The starting design was a 71-residue minibinder that laid a long N-terminal loop and two helices against its target, a hemerythrin-like domain-containing protein from Sulfolobaceae. Every structure and effect described here was predicted by computer, with nothing measured in a lab.

Target sequence: MWIRDPLDLLLFEHSVLRIRYTIALSLLDRCEDEAFRILSETHDFVVNWHAKIEDKYLFPLYGEKAKPLHNDHLLIEKYGNSVIKDRIKNWVPRYVKIVLDHNKNEEVILFPLKINTEGIMEKILKEMEKYPKYFEITGLR

Starting design: QSPYDFLSGRYFSGFSSSDKGELERLSARRKRASDAFAADPTDENRARASDAVDELDDHIRRAYFRMLARQ

Predicted complex (target, then binder):
């Protein structure tokens, strides 16, 4: 992998999330089991990889400006756990909107700010070895 | 240096040459708008950065479904 900037990696992951959530929404009425399978896999990636990497390695570099975005991660986990666990179909569009609006806010407000990411990508790549579904979900490689 | 330079993966490798070119253009435009907002954080520059993100995202979604339709 030749990606050197952790923000470029996160932007890539946001694009994958947008595609996967769009697929899930498109299947929600006609292929509900498949829609919830995609939602469950994608939500696990968001909570157990994407948001964790941001919370651990990126958000500390932004200080107080990241606080509302960290609070969004808590909402995403709680709301998505409920929607997916109980298969609450009517709440799926709102769950998806919460995630995608949060990602857009990161891209507009947070990611443009100058930070020192030296050494961060190497740490992320080591963490990636511990998340076996990374390449299956993102399609990278 | 685009986040899409590693796009040999499942979601993007099947984009048409036209859709890949547009992706590169919109990615560069989003980066310029985002950098402008960071340098001068006005409401207008925030709106321009927000619109650039939306346009890139809309293109990615439409290009992905165009790719699926060709399969």

The binder's loop set F6, Y11 and F12 on a hydrophobic patch that included target F12, V16 and I19. Its first helix met target P112, while its second formed salt bridges with target K104 and R18 and rested aromatic rings near target I23. This was the first working design.

The first variant, R30->A, trimmed a first-helix arginine that only grazed target L11 and E107. Computed binding went down sharply. The alanine had no lasting contact, the binder shifted, and its Y11 came away from target V16. The arginine's faint contacts do not explain so large a loss, though it may have helped position the helix.

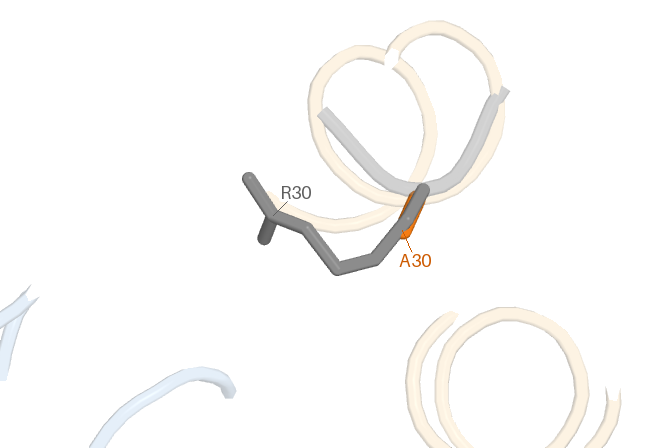
R30->A, with the old side chain in gray laid onto the new pose and the new one in orange; target residues, blue elsewhere, are too distant to draw. Throughout, dashed lines are the polar contacts of just the one model drawn; the discussion ignores those that don't recur across predictions.

F6->Y added a hydroxyl to a loop ring that lay against target I3, F12 and L140. Predicted binding was essentially unchanged, and phenylalanine stayed. Of those partners the tyrosine kept only target F12, which suggests that an aromatic ring on that residue was enough.

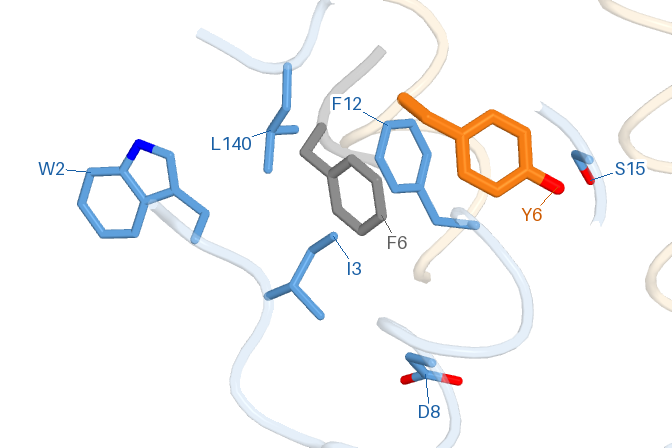
F6->Y among target W2, I3, D8, F12, S15 and L140.

In the second helix, D57->W replaced an aspartate that formed a salt bridge with target R18 but also sat near the negative charge of target E107. The predicted loss was large. Tryptophan still leaned on R18 but could not pair with its charge, and several contacts elsewhere disappeared. The salt bridge was probably worth more than any relief from repulsion.

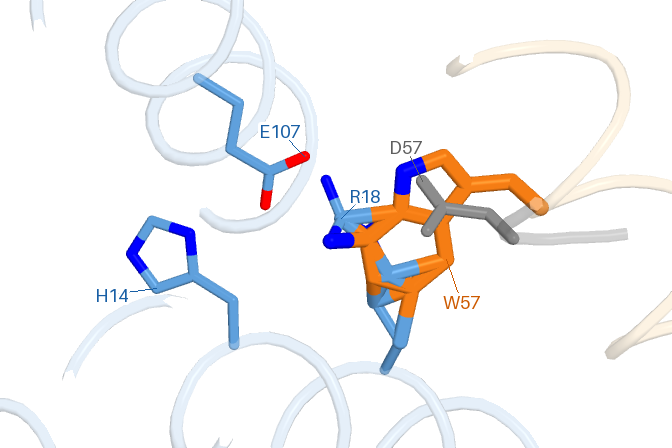
D57->W beside target H14, R18 and E107.

V53->N put a polar amide one turn earlier in that helix, where valine rested against target K104. Predicted affinity decreased. The binder took a different pose, with the asparagine against target L11. A lysine has a long hydrocarbon stem, which likely suited the nonpolar valine better.

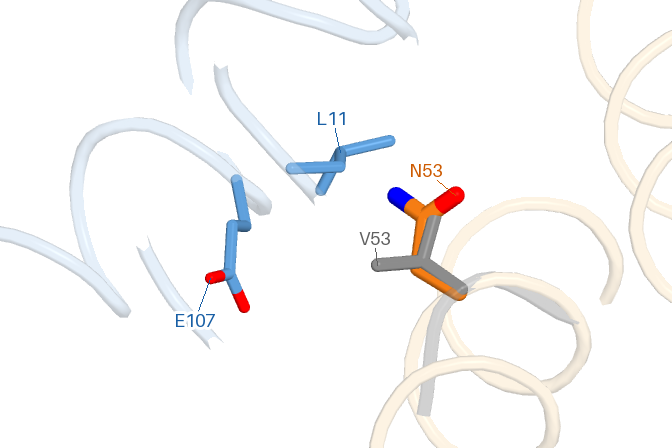
V53->N near target L11 and E107, with the old binder laid onto the new pose.

R10->T shortened a loop arginine that hydrogen-bonded to the backbone of target E136 and I137 and paired backbone to backbone with target G139, despite the positive charge of target R20 nearby. Predicted binding was greatly reduced. Threonine only brushed G139, and the pose moved. Arginine's reach and hydrogen-bond donors apparently anchored this part of the loop.

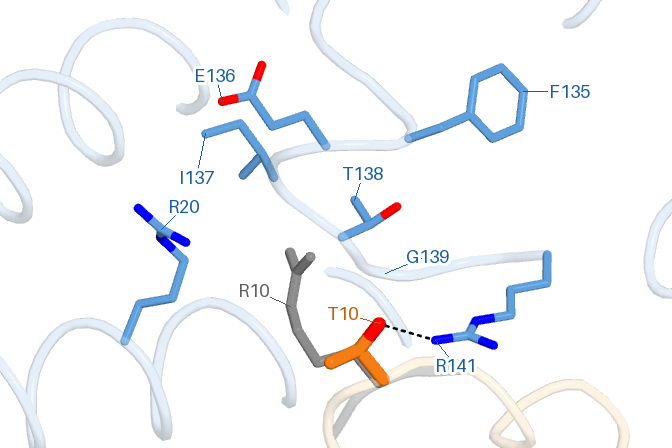
R10->T with target R20, the stretch from F135 to G139, and R141.

Toward the end of the second helix, F65->V exchanged a ring that covered target T22 and I23 for a smaller hydrophobic group. Computed binding went down. Valine made no persistent contact, presumably because it was too short to span the gap.

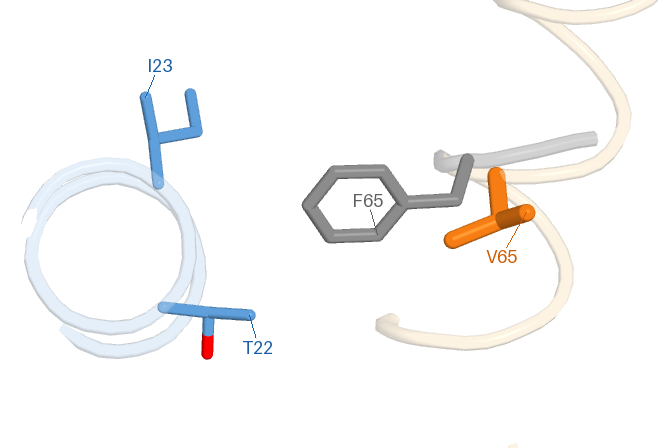
F65->V opposite target T22 and I23.

V53->D placed a negative charge where the binder's valine touched target K104. Predicted affinity decreased steeply. No reliable pose emerged, so the new contacts are unknown. Together with the asparagine result, this suggests that the position needed a nonpolar surface, even next to a lysine.

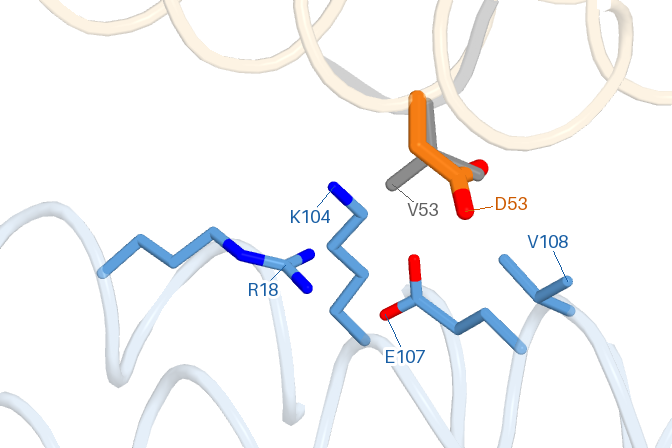
V53->D laid onto the earlier design's pose, with target R18, K104, E107 and V108.

P41->Q changed a proline in the loop between the binder's helices, where it had no regular contact with the target. Predicted binding was improved, and this variant became the working design. Glutamine only skimmed target K65 and L113, but binder F37 now met target P112, and binder S50 and V53 reached target V108, while binder R46 left target I109. Removing the rigid proline may have let both helices settle more comfortably.

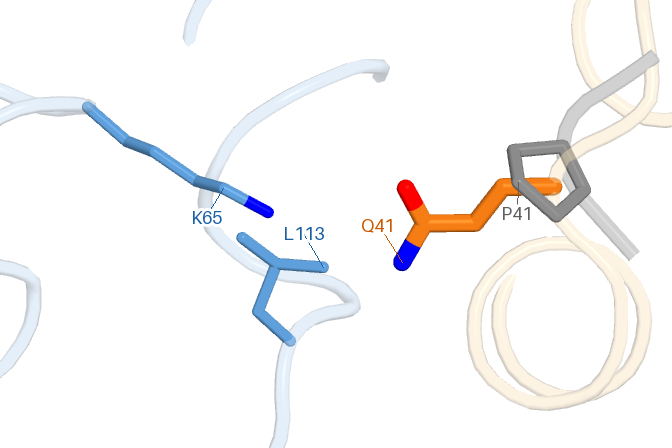
P41->Q with target K65 and L113.

With Q41 in place, D5->I made a hydrophobic residue of a loop aspartate that lightly touched target W2. Predicted affinity held about level, and the replacement was not kept. Isoleucine lay against target W2 and I3, but binder P3 lost target D8 and F12, so the changes may have cancelled out.

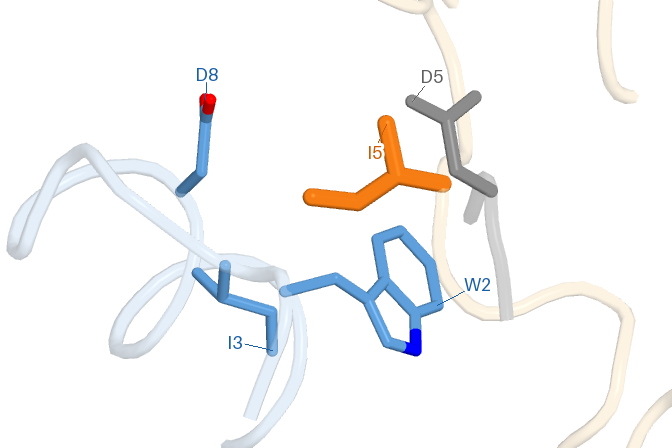
D5->I next to target W2, I3 and D8.

G21->R added a long, charged side chain at a first-helix position that did not engage the target. Computed binding stayed much the same, and glycine remained. The arginine found no partner either, as would be expected away from the interface.

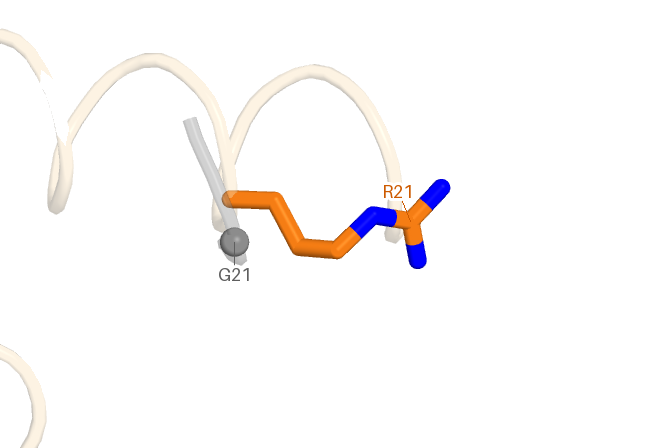
G21->R, with no target residue near enough to draw.

D57->L swapped the aspartate paired with target R18 for a nonpolar residue of similar size. This was expected to hurt badly. Leucine touched target L11, S15 and R18, but the binder moved and its Y4 lost a hydrogen bond to target S15. With leucine and tryptophan faring alike, the missing charge looked a likelier cause than bulk.

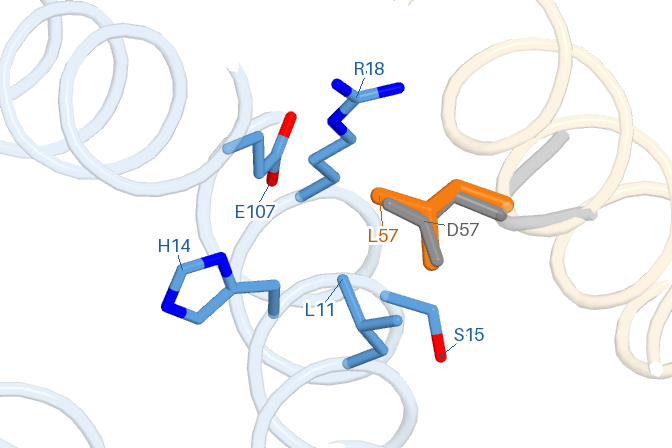
D57->L among target L11, H14, S15, R18 and E107, with the old binder laid onto the new pose.

S50->A removed the hydroxyl from a second-helix serine that hydrogen-bonded to target K104 and sat against target V108. The result was a predicted loss. Alanine hardly reached either residue, so the small polar link to the lysine probably mattered.

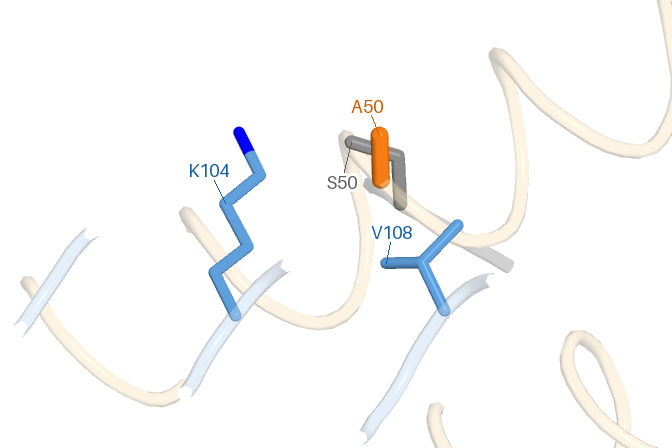
S50->A facing target K104 and V108.

A38->T enlarged a first-helix alanine that nestled against target P112. Computed binding fell a long way. Threonine kept that contact and even added a hydrogen bond to the proline's backbone, but the pose shifted and binder V53 parted from target V108. The spot may have been too tight for a branched side chain.

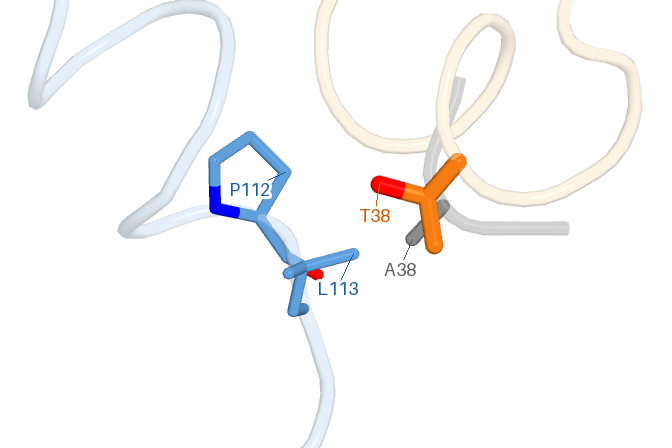
A38->T against target P112 and L113.

Back in the N-terminal loop, G9->S gave a side chain to a glycine that had only glancing contact with target G139. Predicted affinity increased greatly, and S9 joined Q41 in the working design. Serine pressed against target F12 and hydrogen-bonded to the backbone of target T138. The start of the loop also rearranged: binder S2 and Y4 formed hydrogen bonds with the backbone of target I3, while Y4 gave up its bond to target S15 and binder P3 left target D8 and F12. Filling space and restraining a flexible loop could both have contributed.

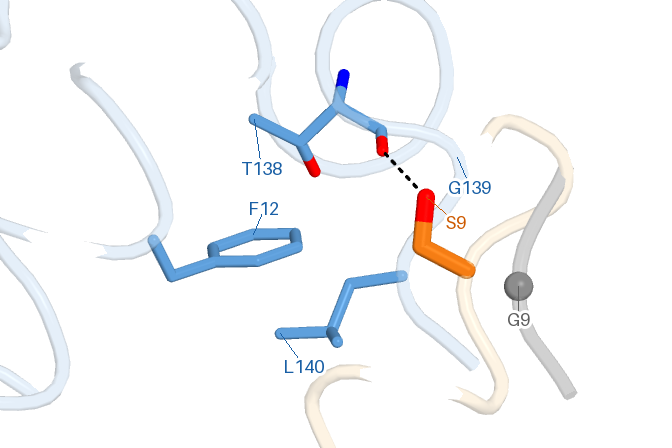
G9->S with target F12, T138, G139 and L140.

Next door, S8->A altered a serine whose backbone hydrogen-bonded to target R141. Predicted binding was reduced, so serine stayed. Alanine made only faint contact with target W2, G139 and R141, and binder S2 and Y4 lost their hold on target I3. Since alanine has the same backbone, the effect was probably indirect, through the shape of the loop.

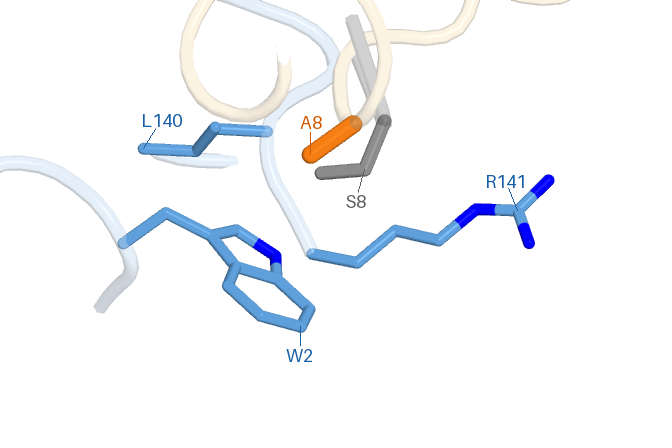
S8->A near target W2, L140 and R141.

S9->T added a methyl group to the serine that touched target F12 and bonded to the backbone of target T138. There was no clear predicted gain or loss, and serine was retained. Threonine contacted target F12 and L140 without the T138 hydrogen bond. That bond therefore seemed dispensable, or replaceable by extra packing.

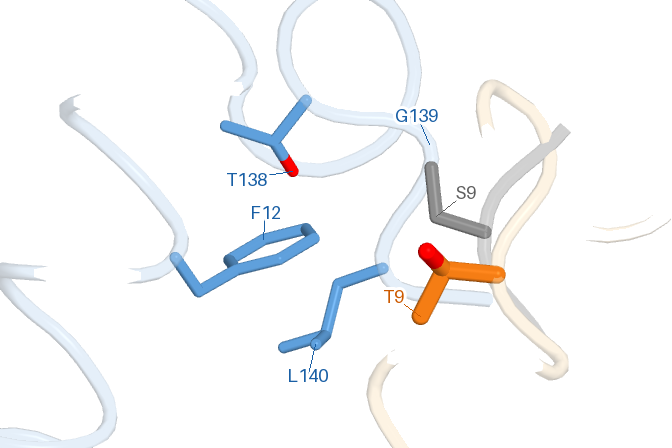
S9->T with target F12, T138, G139 and L140.

The best design overall was G9->S/P41->Q, with a confidently modelled interface and much better predicted binding than the start.

Final design: QSPYDFLSSRYFSGFSSSDKGELERLSARRKRASDAFAADQTDENRARASDAVDELDDHIRRAYFRMLARQ

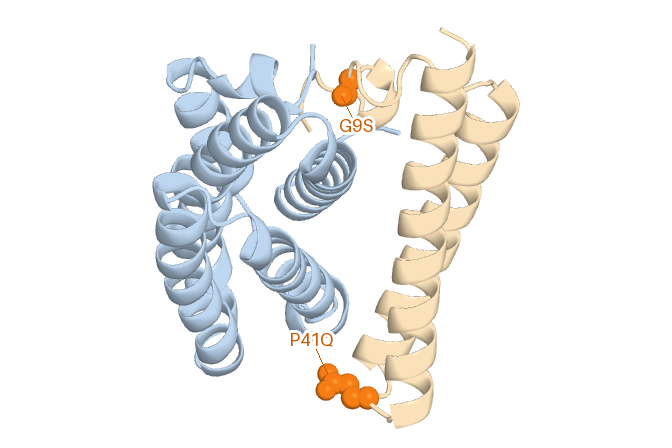
The final complex, with the target in pale blue, the binder in pale orange and the side chains changed by G9->S/P41->Q as orange spheres.

Against this target, the predictions favored a binder loop fitted closely to both ends of the target chain and to the hydrophobic patch around target F12. That meant serine at binder position 8, serine or threonine rather than glycine at 9, and arginine at 10 to reach the target's backbone. Either phenylalanine or tyrosine served at 6. The binder's Y4, Y11, F12 and Y64 also lined the final interface, but were never varied.

On the helices, the predictions favored aspartate at 57 for target R18, serine at 50 and nonpolar valine at 53 for target K104, and a large ring at 65 near target T22. They also preferred a small alanine at 38 against target P112, arginine at 30, and glutamine over proline at 41 in the connecting loop. The replacements expected to hurt most were hydrophobic residues at 57, an acid at 53, a branched side chain at 38, and shorter residues in place of the arginines at 10 and 30.